User: Which surface does the binder cover on this HicB family antitoxin from a Pyrinomonadaceae bacterium?
Target: MNAAQYTYEAMWSEEERTFIARVTEFPSLAARGDSRGSSLRSLRRVVDAVVKDLAKSGEEIPEPSNGNKRGKK
Starting binder, a 79-residue minibinder: PKSEAKKIVRILIRLIKKSKNGRMRRELLDILINVVLKYLDPEEKRKVKEAVRRARRKHADDDEKFAEEVAKILLKLLA

A model of the two together, with the target as the first chain:
């Protein structure tokens, strides 16, 4: 229920000449942007809307794939 | 893989139809197009891009009608 806990990545696509953001928990979603930040922000808005829609209709919502606490050490 | 993509497309179309925010609708549509294009061969991609461009010209001032027409095109491809 918290889109912020999903795993996001943004990479420059030389072929498309744009940044492409992806989210692990919804492998079919991808958002474009002129910057890494703008592509990630656009994707987060959409993921939040998708999760909200699933919650309202009572459908299953993907769990964050990173269920372990990541110790960055 | 196709069934998950079809599920995502249906959710995106539902959100586009319910959205009253033009900016959000535009973001949703862009993502919807990108999802569908990912599963098309280069020739199909070209046809879809051209159809989207045509719809944009037809509905230059009406984002809602543009989005509806594009969603219709994409749904036909996934049927």
């Amino acid at each position: 229920m918290n889109a912020a806990q999903y795993t996001y990545e943004a990479m420059w696509s030389e072929e498309e000449r744009t940044f492409i953001a992806r989210v692990t928990e919804f492998p079919s979603l991808a958002a474009r942007g002129d910057s890494r930040g703008s592509s990630l922000r656009s994707l987060r808005r959409v993921v939040d809307a998708v999760v909200k829609d699933l919650a309202k209709s009572g459908e299953e919502i993907p769990e964050p794939s990173n269920g372990n606490k990541r110790g960055k050490k | 893989p196709k069934s998950e993509a079809k599920k995502i497309v249906r959710i995106l179309i539902r959100l586009i139809k319910k959205s009253k925010n033009g900016r959000m609708r535009r973001e949703l549509l862009d993502i919807l197009i990108n999802v569908v294009l990912k599963y098309l061969d280069p020739e199909e991609k070209r046809k879809v891009k051209e159809a989207v461009r045509r719809a944009r010209r037809k509905h230059a001032d009406d984002d809602e009608k543009f989005a509806e027409e594009v969603a219709k095109i994409l749904l036909k491809l996934l049927a």

Model: Its first two helices lie across a target helix carrying S42, R45, V46, V50 and D53, and the neighbouring loop and strand from F26 to R32. All structures and binding outcomes here are predictions, with no measurements behind them.

User: The first step makes binder mutations A5V, K7R, L15V and M24L. A5 grazes target S28 and K7 grazes E59, while L15 rests on A49, V50 and D53, and M24 on R45. Does the set raise predicted binding?

Model: It does, and becomes the running best. Binder R7 forms a salt bridge with target E59, and L24 reaches V46 as well as R45. V15 keeps only D53, and V5 still grazes S28. The new charge pair and nonpolar contact may both help, but neither is isolated.

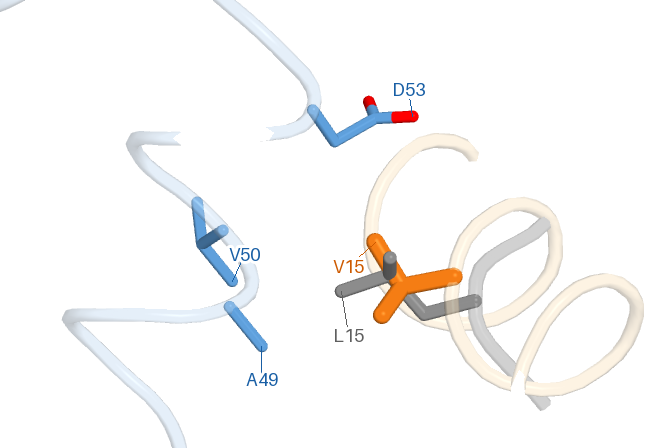
L15V beside target A49, V50 and D53, with the old side chain gray, the new one orange and target residues blue. Each close-up shows one of several predicted models, with close polar atoms joined by dashes; only those that persist from model to model count as bonds in the text.

User: Next come R7W, R14A, E27Q and L28F. Binder R7 pairs with target E59, R14 with D53 and E59, and E27 with R45 while hydrogen-bonding to S42; L28 sits on V46. Which way does predicted binding move?

Model: Sharply downward, and no reliable pose emerges. Removing so many complementary charges is a plausible cause, though the bulkier rings could contribute.

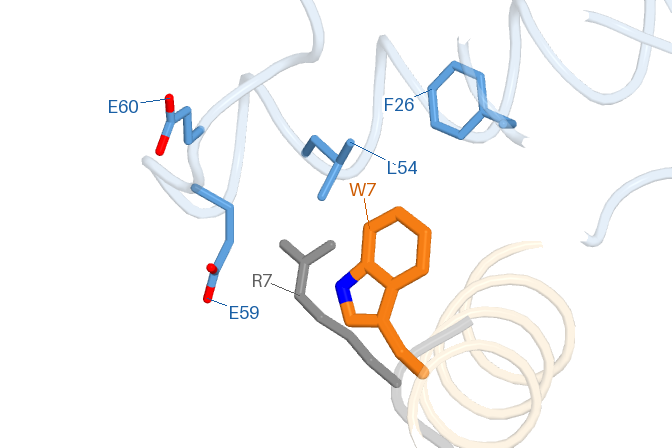
R7W near target F26, L54, E59 and E60.

User: Are R14S, K18W and V35H likely to strengthen binding? Binder R14 and K18 both form salt bridges with target D53, R14 also with E59, and V35 lies against S28 and L29.

Model: No, they probably weaken it greatly. The binder's placement becomes uncertain, perhaps because the target's acidic patch loses partners while a polar ring arrives beside L29.

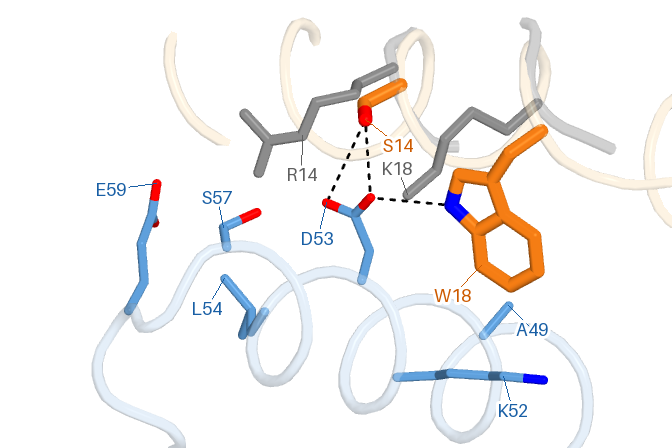
R14S and K18W near target D53, S57 and E59.

User: R14Y and K18R change those same partners of target D53, and L24V changes the binder leucine on R45 and V46. Is this an improvement or a regression over the running best?

Model: A large predicted regression, with no dependable pose. Position 18 stays positive, which suggests looking to the lost R14 charge or the shortened residue 24.

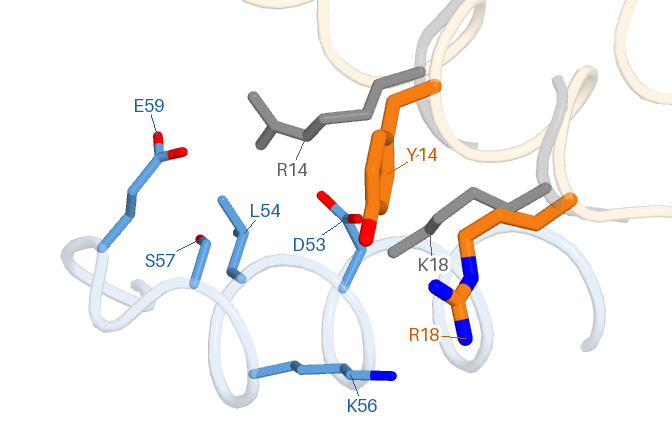
R14Y and K18R near target D53 and E59, with the variant laid onto the earlier design's pose.

User: Would L24V alone, at that contact with target R45 and V46, be a gain or a loss?

Model: A predicted loss, though smaller than the previous one. Valine only brushes R45 and gives up V46. It is presumably too short to cover the nonpolar surface that leucine reaches.

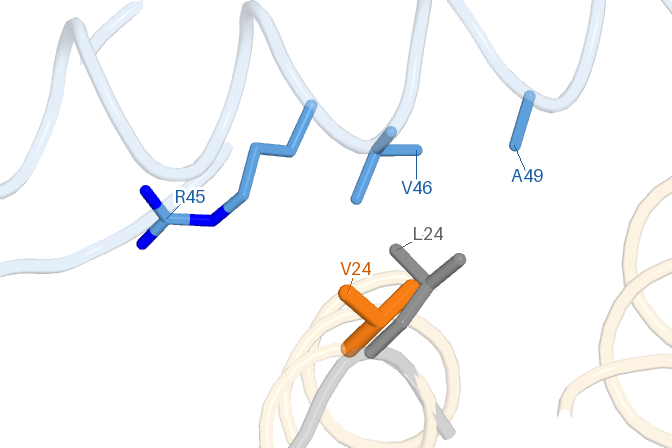
L24V beside target R45, V46 and A49.

User: Binder L32, in helix 2, has no lasting contact with the target. Does L32A raise predicted binding?

Model: It does, and joins the running best. Alanine makes no lasting contact either, so the interface doesn't explain the gain. A change in how the binder's helices settle together is one possibility.

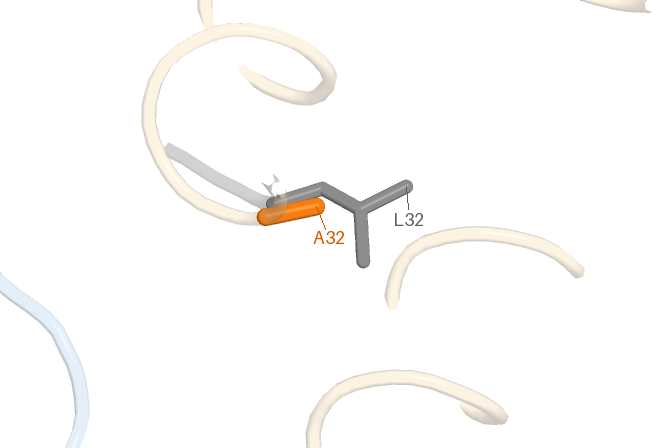
L32A, with no target residue close enough to draw.

User: Now L12K, R14M, L24N and E27R. Binder L12 touches target L29, R14 pairs with D53 and E59, L24 covers R45 and V46, and E27 engages S42 and R45. Which direction does computed binding take?

Model: Steeply downward, leaving no trustworthy pose. Polar groups replace nonpolar contacts, one charge disappears and another reverses; any of these could be responsible.

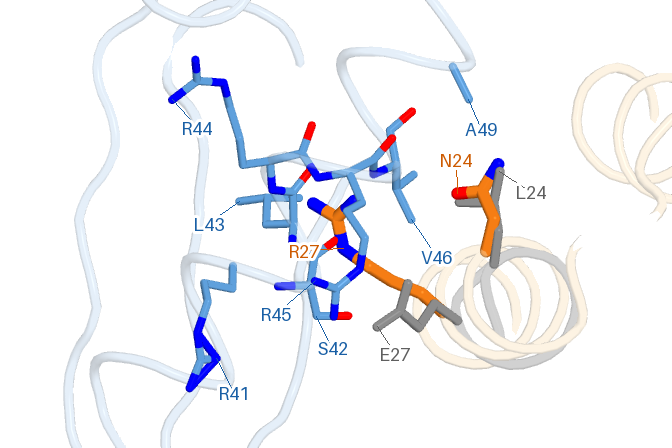
E27R and L24N near target S42, R45 and V46, with the variant laid onto the earlier design's pose.

User: Are R23L, E27S and K38L likely to strengthen binding? Binder R23 lies against target R45 and K38 near R22, both like-charge pairings, while E27 holds S42 and R45.

Model: No, they probably weaken it severely. Neither leucine keeps a target contact. Binder S27 hydrogen-bonds to R45, but the salt bridge and the S42 contact are gone. Those losses may outweigh any relief from repulsion.

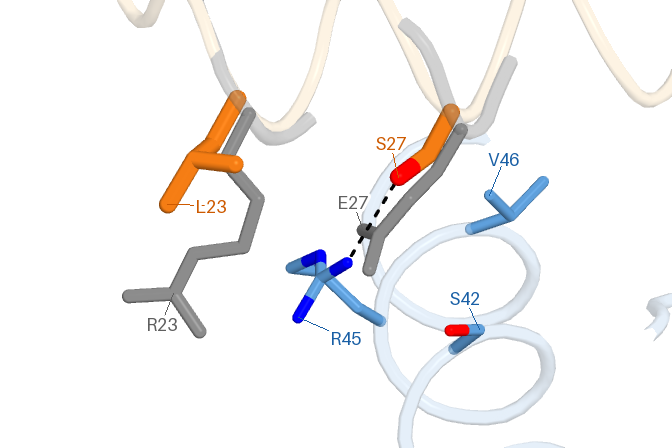
E27S and R23L beside target S42, R45 and V46.

User: Take R14L, E27D and K38V, changing the binder residues that meet target D53 and E59, S42 and R45, and R22, respectively. Improvement or regression?

Model: A large predicted regression. Binder L14 and V38 lose touch with the target. The shorter D27 still pairs with R45 and touches S42, but without the hydrogen bond. Losing R14 is a reasonable suspect, since leucine cannot pair with acids.

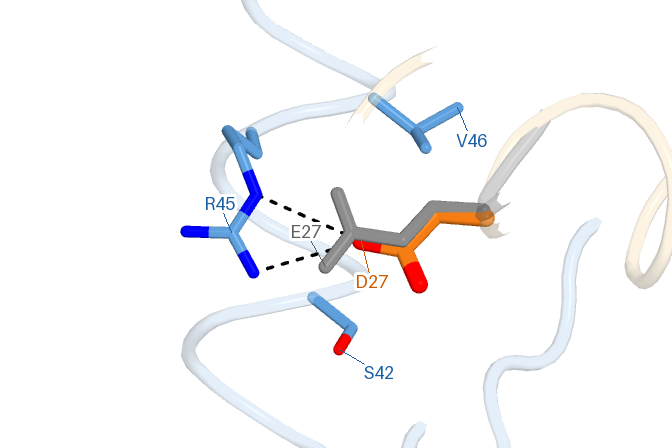
D27, from mutation E27D, beside target S42, R45 and V46.

User: Would E27R alone be a gain or a loss, given the glutamate's bonds to target S42 and R45?

Model: A loss, by the prediction. Arginine still touches S42 but places a positive charge beside R45, and binder L24 slips off V46. Turning attraction into repulsion is the likely cost.

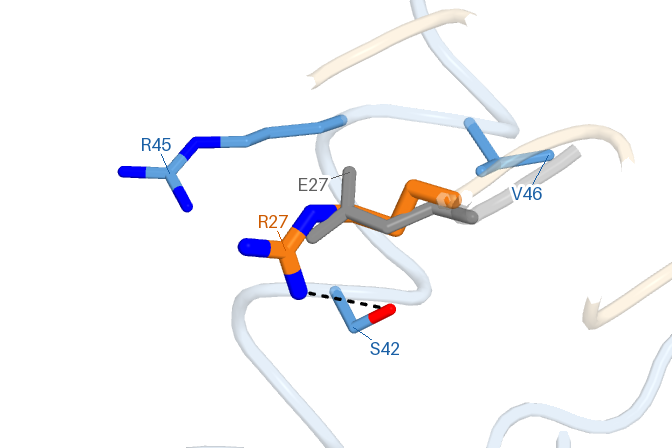
E27R facing target S42, R45 and V46.

User: Binder L24, L28 and I31 all touch target V46, with L24 also on R45 and I31 on A31. Do L24M, L28M and I31K raise predicted binding?

Model: They don't; they lower it greatly. Binder M24 keeps only R45, M28 stays on V46, and K31 lies against target A30, A31 and V46. Binder E27 loses its packing against S42, despite small additions along helix 1. Burying lysine's charge on a nonpolar patch is probably costly, though the methionines may share the blame.

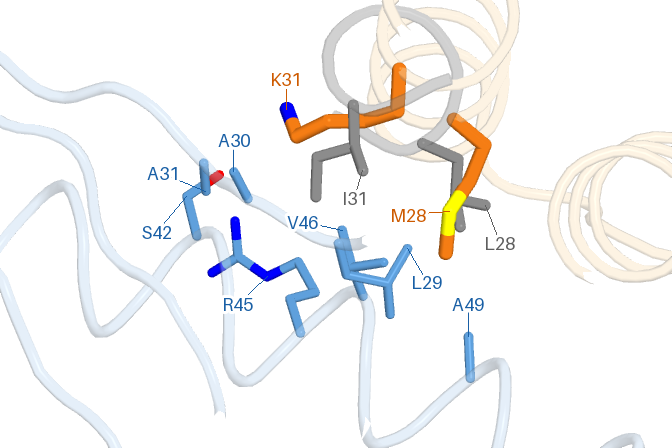
I31K and L28M near target A30, A31, R45 and V46.

User: The next step is I31V, N34L and V35A. Binder I31 covers target A31 and V46, N34 hydrogen-bonds to R32, and V35 rests on S28 and L29. Which way does predicted binding go?

Model: Upward, and the set enters the running best. Binder V31 adds target L29 to its contacts, and L34 trades the hydrogen bond for packing on A30 and R32. A35 only skims S28, and L24 loses V46. Helix 2 may fit the strand better overall, but no single mutation can take the credit.

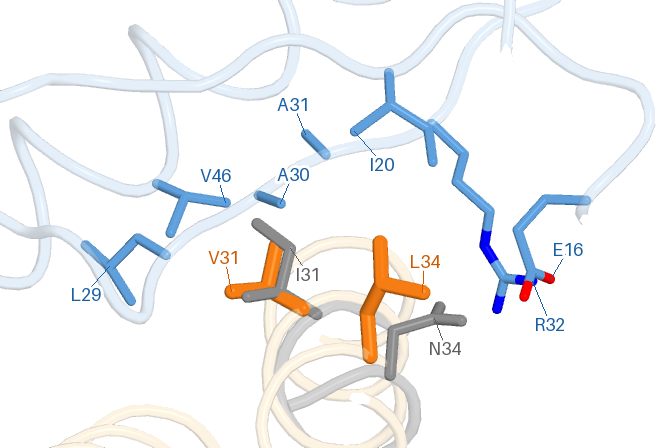
I31V and N34L beside target L29, A30, A31, R32 and V46.

User: Are L12F, D30L, K38Y and K49T likely to strengthen binding? Binder L12 touches target L29, D30 pairs with R32, K38 sits near R22, and K49 pairs with E16.

Model: No, they probably weaken it substantially. Binder F12 spreads across target L29, V46 and V50, but L30 and T49 lose their salt bridges and Y38 hardly reaches R22. The missing charge pairs, or crowding by phenylalanine, could explain it.

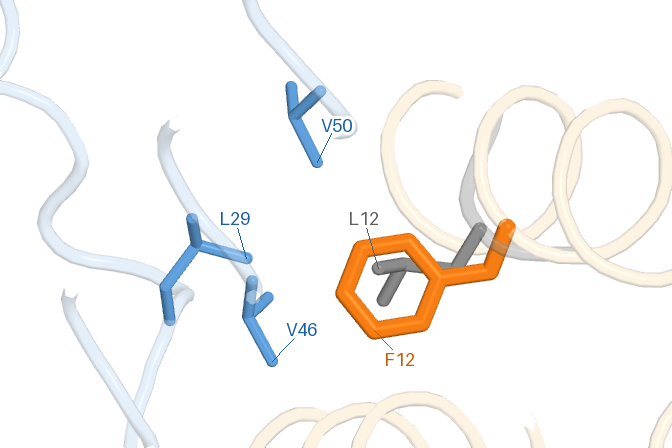
L12F against target L29, V46 and V50.

User: What about K18D, V31A and K49L? Binder K18 pairs with target D53 and K49 with E16, while V31 touches L29, A31 and V46. Improvement or regression?

Model: Neither; the variant is predicted to perform on par, so the running best stands. Binder D18 faces the like-charged D53, L49 loses contact and residue 31 keeps only V46, while D30 gains packing on target R32. The contacts don't explain this tolerance well, but the lysines' salt bridges seem dispensable.

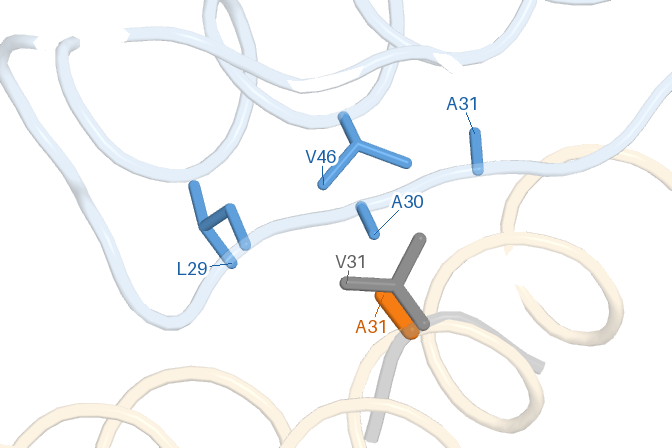
V31A near target L29, A30, A31 and V46.

User: Binder S3, at the start of helix 1, makes no steady target contact. Would S3R be a gain or a loss?

Model: Neither one, as modelled, and it isn't kept. The arginine finds no partner, which probably leaves its charge with little to do.

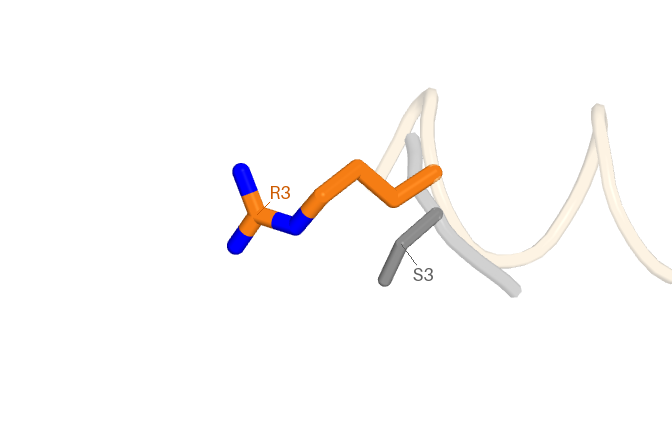
S3R, with no target residue within drawing range.

User: Binder R10 also stays clear of the target. Does R10K raise predicted binding?

Model: It doesn't; binding is flat, and R10 stays. Lysine preserves the charge and likewise makes no lasting contact, so little change is reasonable.

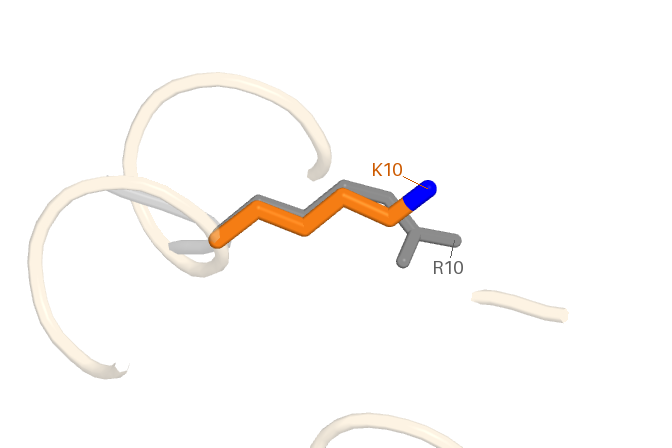
R10K, with no target residue near enough to show.

User: Consider L28V, E64R and L77V. Binder L28 rests on target V46, while E64 and L77, in helix 4, are off the interface. Which direction does computed binding take?

Model: No real change, so these aren't carried forward. Binder V28 still meets V46, V15 picks up target A49, and helix 4 remains uninvolved. A smaller nonpolar side chain apparently suffices at position 28.

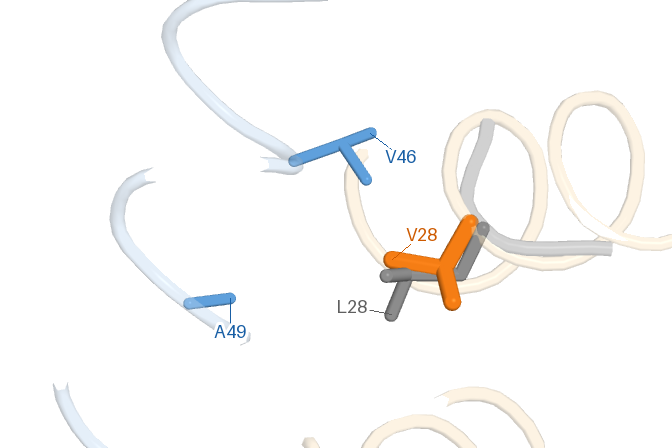
L28V beside target V46 and A49.

User: Are I8L, A60P and I73F likely to strengthen binding? Binder I8 nestles against target F26 and L29; A60 and I73 have no steady target contact.

Model: No, they probably weaken it. Binder L8 keeps L29 but exchanges F26 for S28, while P60 and F73 stay off the target. Losing the aromatic contact may matter, as might changes to the binder's own fold.

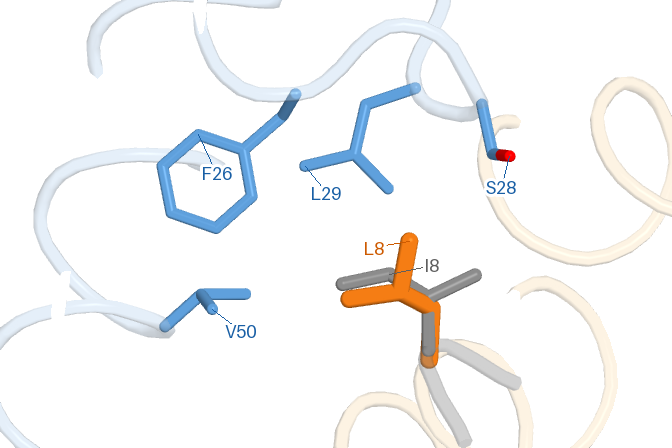
I8L near target F26, S28, L29 and V50.

User: Which design is best overall?

Model: The one carrying A5V, K7R, L15V, M24L, I31V, L32A, N34L and V35A. It is predicted to bind far better than the start, with a confidently modelled interface.
Its sequence: PKSEVKRIVRILIRVIKKSKNGRLRRELLDVAILAVLKYLDPEEKRKVKEAVRRARRKHADDDEKFAEEVAKILLKLLA

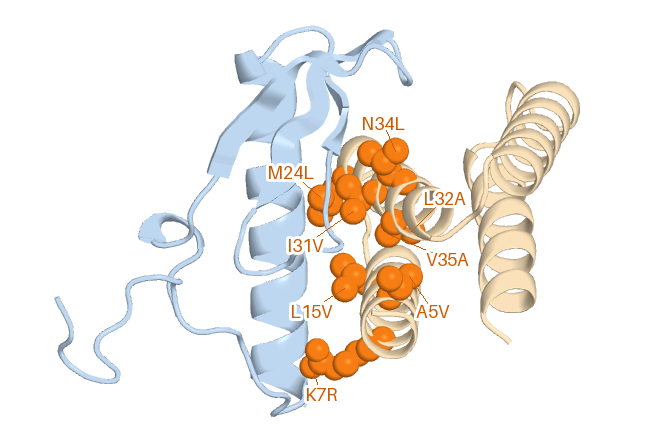
The final complex, with the target pale blue, the binder pale orange and side chains that differ from the start as orange spheres.

User: What does this target want from a binder?

Model: The predictions favor a nonpolar centre edged by complementary charges. Binder I8, I11, L12, L28 and V31 cover target F26, L29, A31, V46, V50 and L54, with L34 extending onto A30 and R32. Position 24 does better with leucine than valine against target R45, whereas positions 28 and 31 appear to tolerate smaller nonpolar residues. Alanine is preferred to leucine at binder position 32, for unclear reasons.

At one edge, binder R7 and R14 meet the acidic patch of target D53 and E59. Every variant lacking R14 is predicted to do far worse, though it never changes alone. At the other edge, binder E27 suits target S42 and R45, and D30 pairs with R32; the outlying K18 and K49 seem less important.

The predictions argue against a positive charge at binder position 27 or valine at 24 and, more tentatively, against removing R14 or putting lysine into the nonpolar centre.